Designing a minibinder against halobacterial Cas2

A tyrosine sat in the middle of this site, on a beta strand where both a helix and a strand of the binder could reach its ring. The target was the CRISPR-associated endoribonuclease Cas2 from Halobacteria. All structures and effects described here came from computational prediction of the interface, and none was measured.

Target sequence: MFVVIVYDVRAGRTQEICNYLRRWLDWRQNSVFDGHLTQSEYERVLSWLQTFVNSGEQVLVYTTTRADTLDIEEIGDEREEKRFL

Starting 93-residue minibinder: QQRARRRRLFRRVARIVLRAIFRIIARRFGRRGALVVVVQDDDGEVTVYTNNGEPFDDDTPAAIRPFLRALRRFRAWFRRNRDDDDDDDDDDD

Predicted complex (target, then binder):
Amino acid sequence: MFVVIVYDVRAGRTQEICNYLRRWLDWRQNSVFDGHLTQSEYERVLSWLQTFVNSGEQVLVYTTTRADTLDIEEIGDEREEKRFL
Amino acid sequence: QQRARRRRLFRRVARIVLRAIFRIIARRFGRRGALVVVVQDDDGEVTVYTNNGEPFDDDTPAAIRPFLRALRRFRAWFRRNRDDDDDDDDDDD
């Protein structure tokens, strides 16, 4: 699955997230990583990001493959709650 | 080789659009949401989640809708050009 990650974290924490994401993805420019992950790799990276990110910090994760098993099954159950466009 | 070139172009355009979306989301959700997931399926439909599973405010989805439409249009363009330009069944394997 193709994944793009953009983040804005506290300056003292930038190296930690950058070092982690380099294991899985390619650094493209400041605070931007992208690449291809398997589903299990994606789940691992997403779980790590959820634990890593503190209040006042933001991470955007974009993926272009079919959504399966992640929060997507929940979204199938909550159709009107998702802001579909 | 053509597949690799098209993938690089797609990645470049996606990064530009996603940085614009990110600035809007970070400005809007810096105090509430720490992680936002944007999923675009094969049909080009885009879904946005937060780390709480809470839906966005009506204002927030409205602010990012033009960029989500841009992602949808670009993926549809990329998919169509991929189908028309593939000359040897070299899909994405």
């Amino acid at each position: 699955m193709f994944v793009v990650i953009v983040y804005d974290v506290r300056a003292g924490r930038t190296q930690e997230i950058c070092n982690y994401l380099r294991r899985w993805l390619d650094w493209r420019q400041n605070s931007v990583f992208d690449g291809h992950l398997t589903q299990s790799e994606y789940e691992r990276v997403l779980s790590w990001l959820q634990t890593f990110v503190n209040s006042g910090e933001q991470v955007l994760v974009y993926t272009t493959t079919r959504a399966d098993t992640l929060d997507i099954e929940e979204i199938g159950d909550e159709r009107e709650e998702k802001r579909f466009l | 080789q053509q597949r690799a070139r098209r993938r690089r172009l797609f990645r470049r355009v996606a990064r530009i659009v996603l940085r614009a979306i990110f600035r809007i989301i970070a400005r809007r959700f810096g105090r509430r949401g720490a992680l936002v997931v944007v999923v675009q399926d094969d049909d080009g439909e885009v879904t946005v989640y937060t780390n709480n599973g809470e839906p966005f405010d009506d204002d927030t989805p409205a602010a990012i809708r033009p960029f989500l439409r841009a992602l949808r249009r670009f993926r549809a363009w990329f998919r169509r050009n991929r189908d028309d330009d593939d000359d040897d069944d070299d899909d994405d394997d």

That tyrosine was target Tyr62. The binder's first strand paired with the target backbone from Val59 to Thr63, while its first helix covered target Val4, Val6, Leu60 and Tyr62. Each round made replacements in the binder, starting from the reference, meaning the best design so far.

Round 1 combined p.Ala34Thr and p.Phe56Ile. Strand residue Ala34 touched target Val53 and paired with Val59, while loop residue Phe56 had no consistent partner. Predicted binding was essentially unchanged, and the reference stayed. Although the binder shifted, Thr34 reproduced alanine's contacts and Ile56 found none.

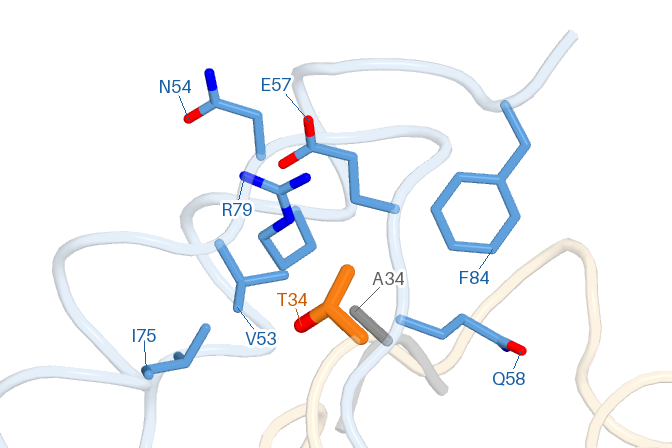
Binder p.Ala34Thr near target Val53 and Gln58, with the old binder overlaid on the new pose, the old side chain gray, the new one orange and target residues blue. In every panel, a dashed line is a polar contact in that particular model; the discussion ignores those that don't recur across predictions.

Round 2 tried p.Ala34Phe at the same spot beside target Val53, with p.Asp58Ser at a loop position lacking stable contacts. Both together were predicted to be tolerated, without benefit, and were not kept. Phe34 lay against target Gln58 and paired with Glu57 and Val59, suggesting that the backbone mattered more here than the side chain.

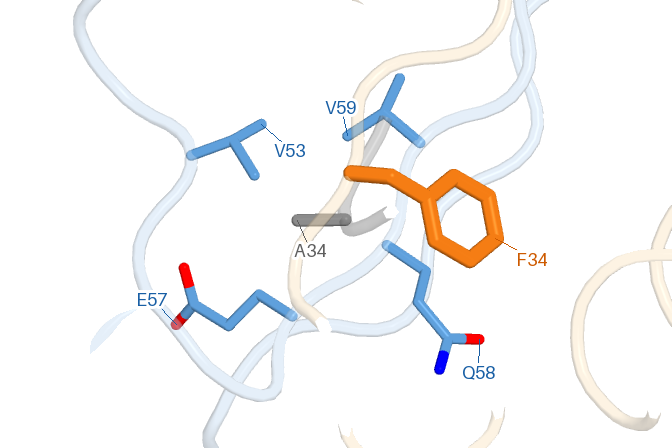
Binder p.Ala34Phe beside target Glu57, Gln58 and Val59, with the old binder overlaid.

Round 3 made p.Ala14Leu and p.Ala26Lys in the first helix, where Ala14 had no regular contact and Ala26 only grazed target Gln58. The pair was predicted to strengthen binding and became the reference. Leu14 reached target Phe2 and Tyr62, Lys26 formed a salt bridge with target Asp8, and the repositioned binder gained backbone hydrogen bonds. Hydrophobic burial, charge pairing or both could have been responsible.

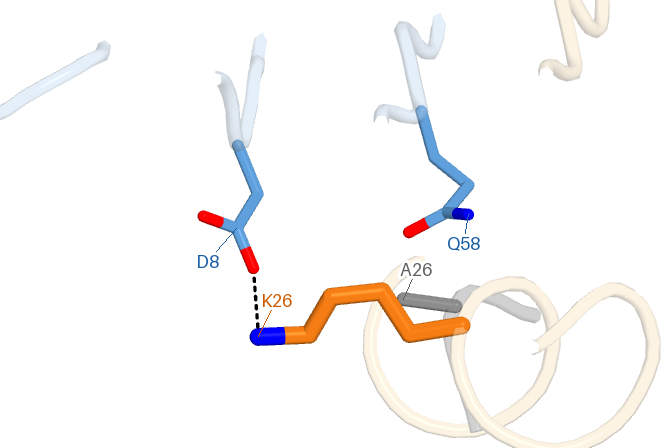
Binder p.Ala26Lys with target Asp8 and Gln58.

Round 4 brought p.Leu18Arg, p.Leu35Phe and p.Asp41Asn. Helix residue Leu18 had rested on target Val4, Leu60 and Tyr62; on the strand, Leu35 met target Leu46, Leu49, Gln50 and Val59, and Asp41 brushed target Thr65. The set was predicted to be severely damaging and was dropped. Phe35 and Asn41 kept their predecessors' partners, but Arg18 touched only target Val6. A charge in the hydrophobic patch was the likeliest cause.

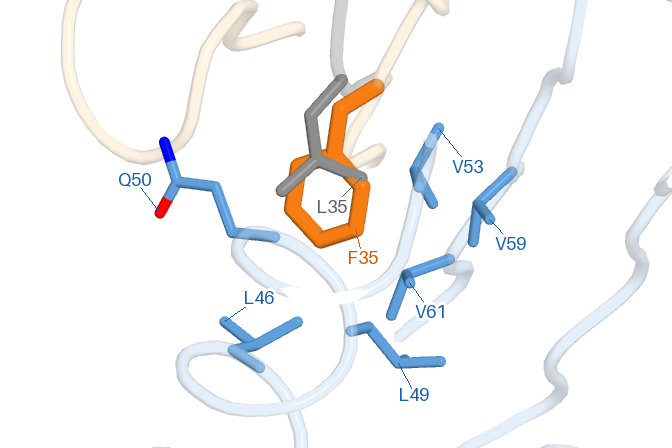
Binder p.Leu35Phe among target Leu46, Leu49 and Gln50, with the old binder overlaid.

Round 5 tested p.Arg11Asn, p.Val36Leu and p.Val38Trp. Helix residue Arg11 had touched target Phe2, near the like charge of Arg28, while the two valines paired with the target strand and contacted its Leu60 and Tyr62. Binding was predicted to weaken sharply, so the reference stood. The variant could not be placed reliably, leaving crowding of the paired strands as only a guess.

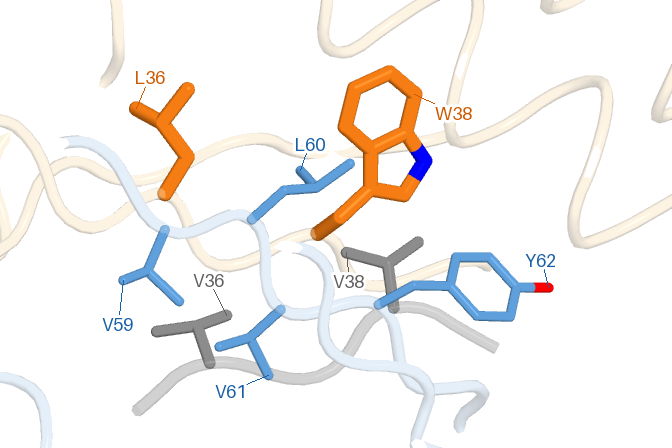
Binder p.Val38Trp and p.Val36Leu along target Val59 to Tyr62.

Round 6 grouped p.Arg31Leu, p.Gly33Leu and p.Val38Phe. Loop residue Arg31 had a backbone bond to target Gly56, Gly33 skimmed target Val53 through Glu57, and Val38 met target Tyr62. This combination was predicted to be highly damaging and was discarded. No trustworthy arrangement emerged to explain it, although an aromatic ring at binder position 38 was again a suspect.

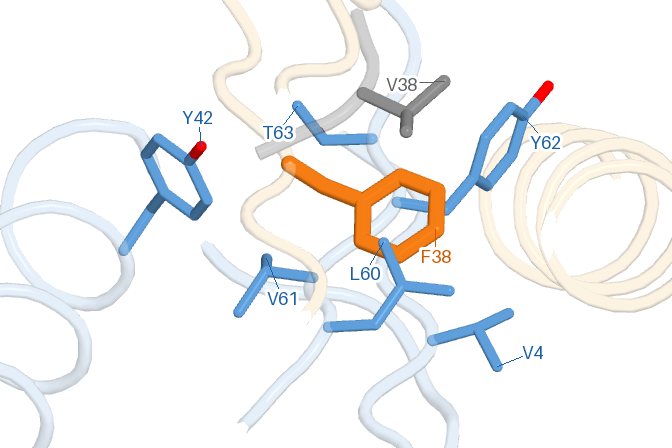
Binder p.Val38Phe near target Leu60 and Tyr62, with the variant placed on the earlier pose.

Round 7 paired p.Gly33Lys with p.Leu35Ile, changing the glycine beside that target loop and the leucine against target Leu46, Leu49, Gln50 and Val59. The result was predicted to be advantageous, and both were carried forward. Lys33 lay along target Val53 and Asn54 and hydrogen-bonded to the backbone of Gln50 and Val53. Ile35 contacted target Leu49, Gln50 and Val53. Lysine's reach or isoleucine's preference for strands may have helped.

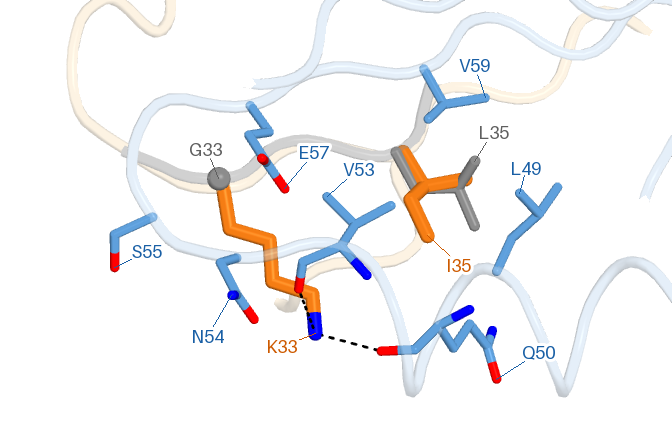
Binder p.Leu35Ile and p.Gly33Lys with target Leu49, Gln50, Val53 and Asn54.

Round 8 introduced p.Leu18Glu, p.Arg32Gln and p.Ile35Thr. Leu18 had covered target Val4, Leu60 and Tyr62, loop residue Arg32 bonded through its backbone to target Gln58, and Ile35 met target Leu49, Gln50 and Val53. A large predicted weakening of binding ruled the set out. Gln32 kept its bond, but Glu18 touched only target Val6, and Thr35 only target Gln50. Polar groups probably suited these hydrophobic surfaces poorly.

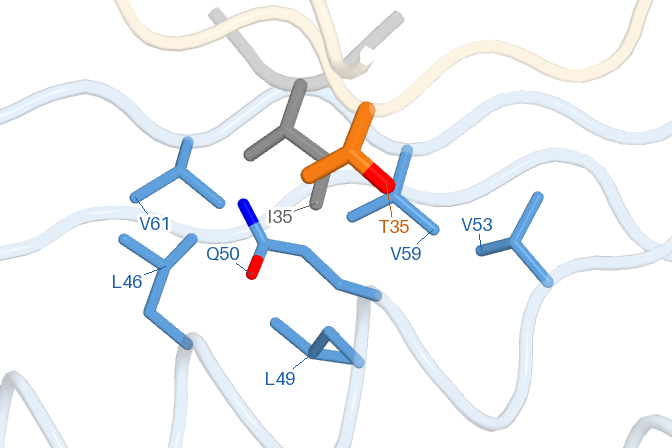
Binder p.Ile35Thr facing target Leu49, Gln50 and Val53.

Round 9 made p.Ile25Leu, p.Asn51Leu and p.Arg75His. Loop residue Asn51 had leaned on target Gln50, while the helical Ile25 and Arg75 made glancing contacts, the former with target Leu60 and the latter with target Tyr62 and Thr64. Binding was predicted to strengthen, and all three entered the reference. Leu51 added target Leu46, Leu25 remained peripheral, and His75 had no lasting contact. Their contributions could not be separated.

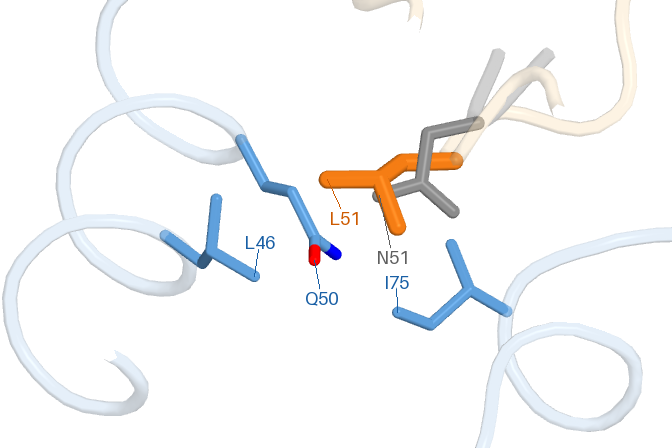
Binder p.Asn51Leu near target Leu46 and Gln50, with the old binder overlaid.

Round 10 tested p.Val38Arg alone. The valine had contacted target Leu60 and Tyr62 while pairing with Val61 and Thr63. This replacement was predicted to be very damaging and was rejected. Arg38 lost both the packing and the backbone bonds, merely brushing target Tyr42 and Val61. A long, charged side chain apparently could not fit while that end of the strand stayed paired.

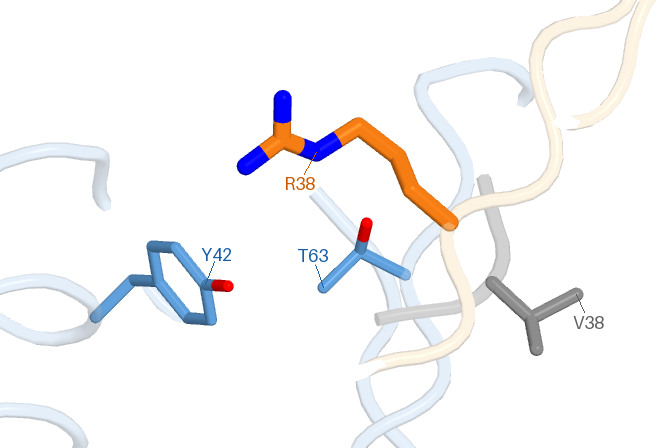
Binder p.Val38Arg with target Tyr42 and Thr63, with the old binder overlaid.

Round 11 combined p.Phe22Gln, p.Leu25Trp and p.Val38Ile. Helix residue Phe22 had spanned target Val6 to Asp8 and Gln58 to Leu60, Leu25 grazed target Leu60, and Val38 met target Leu60 and Tyr62. The trio was predicted to weaken binding greatly and was not retained. Ile38 preserved valine's contacts and Trp25 found no stable partner, while Gln22 kept only target Val6 and a hydrogen bond to Asp8. Losing the ring's broad coverage seemed the best explanation.

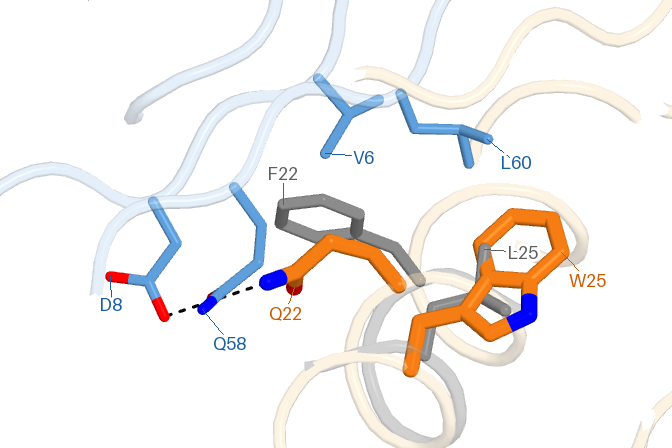
Binder p.Phe22Gln and p.Leu25Trp near target Val6, Asp8 and Leu60, with the old binder overlaid.

Round 12 tried p.Val39Asp, at a strand position touching target Thr63, and p.Pro55Leu, at a loop position with no regular partner. They were predicted to be tolerated but no better, leaving the reference unchanged. Asp39 still met target Thr63 and Leu55 reached target Arg83. This more polar edge of the site may have accommodated a charge more easily.

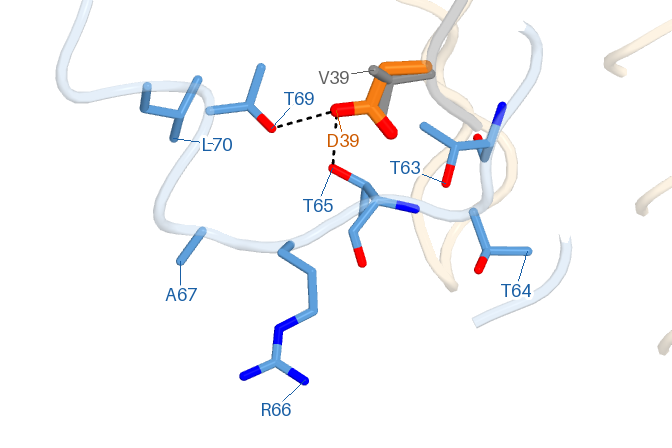
Binder p.Val39Asp beside target Thr63 to Arg66.

Round 13 changed the first helix with p.Leu14Met and p.Phe29Tyr. Leu14 had bridged target Phe2 and Tyr62, and Phe29 rested on target Gln58. The pair was predicted to be damaging and was set aside. Tyr29 kept its contact, but Met14 lost target Phe2, hinting that branched leucine fitted between the rings better.

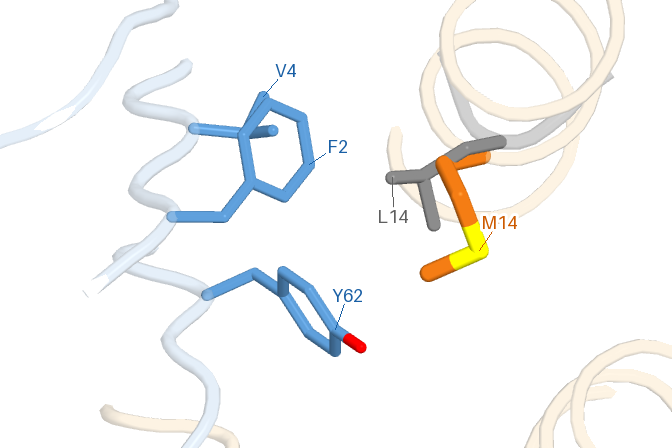
Binder p.Leu14Met with target Phe2, Val4 and Tyr62.

Round 14 made only p.Leu51Ala, trimming the loop side chain that touched target Leu46 and Gln50. It was predicted to strengthen binding and became the reference. Ala51 gave up that packing for a backbone hydrogen bond to target Gln50, and binder Pro61 gained contact with target Leu85. A smaller residue perhaps let the loop settle, so leucine's extra contact need not have explained round 9.

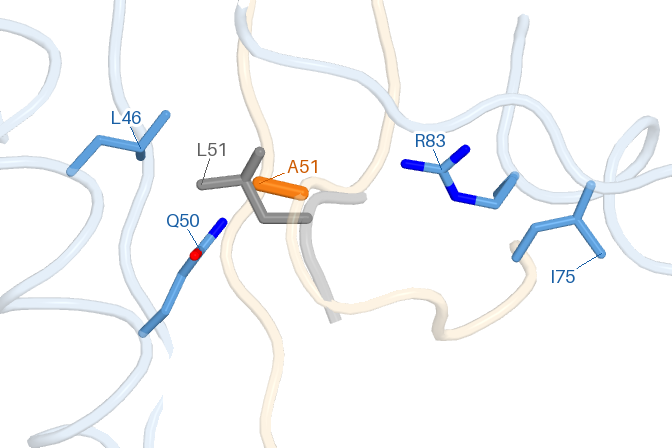
Binder p.Leu51Ala near target Leu46, Gln50 and Arg83.

Round 15 brought p.Ala34Thr, p.Gln40Val and p.Thr50Phe. Ala34 had paired with target Glu57 and Val59, Gln40 hydrogen-bonded to target Tyr62, and second-strand Thr50 bonded to target Arg83. Binding was predicted to weaken substantially, and none was kept. Thr34 stayed paired, much as in round 1, but Val40 lost the side-chain hydrogen bond and Phe50 had no stable contact. Either loss could have mattered.

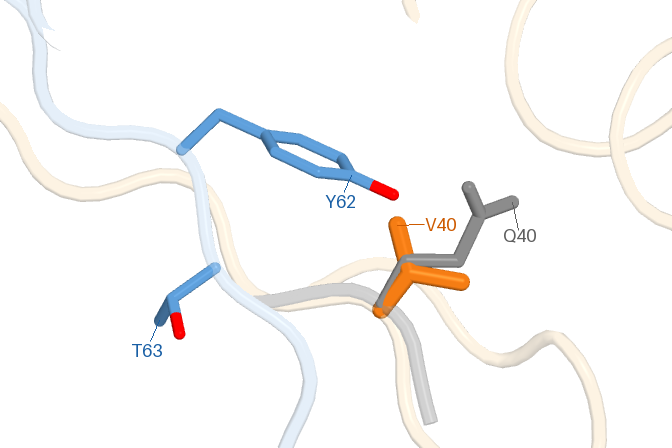
Binder p.Gln40Val with target Tyr62 and Thr63, with the old binder overlaid.

Round 16 tested p.Val48Met on the second strand, where valine both paired with and lay against target Leu85. It was predicted to be damaging, so valine stayed. Met48 lost that attachment, and binder Phe56 and Pro61 lost contacts with target Phe84 and Leu85, respectively. Compact, strand-favoring valine probably helped hold the target's tail.

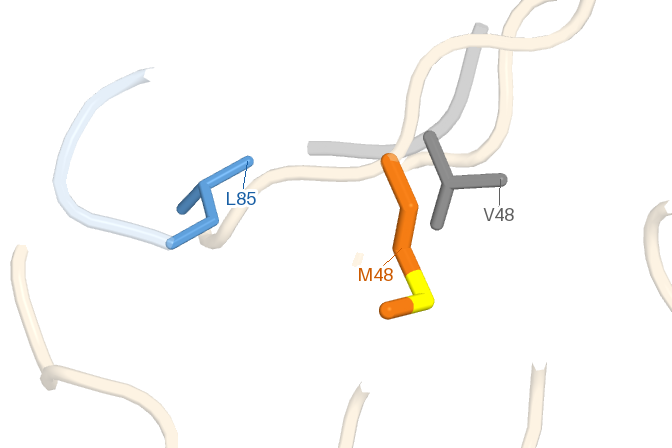
Binder p.Val48Met beside target Leu85.

The best design overall came from round 14 and was predicted to bind far more strongly than the start, with a confidently modelled interface. It carried p.Ala14Leu, p.Ile25Leu, p.Ala26Lys, p.Gly33Lys, p.Leu35Ile, p.Asn51Ala and p.Arg75His.

Final sequence: QQRARRRRLFRRVLRIVLRAIFRILKRRFGRRKAIVVVVQDDDGEVTVYTANGEPFDDDTPAAIRPFLRALRRFHAWFRRNRDDDDDDDDDDD

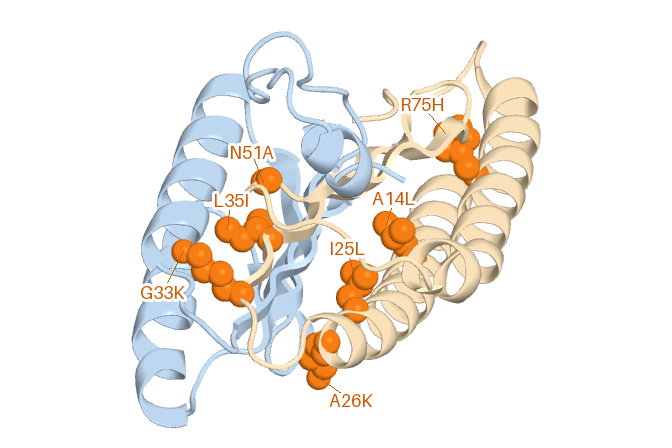
The whole final complex, with the target pale blue, the binder pale orange and side chains differing from the start as orange spheres.

The predictions favored a binder strand paired along target Glu57 to Thr63, with hydrophobic Ile35, compact Val36 and Val38, and Gln40 bonding to target Tyr62. They favored a helix laying Leu14, Leu18 and aromatic Phe22 over the target's sheet, with binder Lys26 near target Asp8 and binder Lys33 beside target Asn54. Binder Val48 and Thr50 held the target's tail, and a small residue suited position 51. Only binder positions 38, 48 and 51 were tested alone, so the other preferences were less certain. The things to avoid were charge at binder position 18, large or charged side chains at 38, polar substitutes at 22 and 35, and replacements that loosened either strand pairing.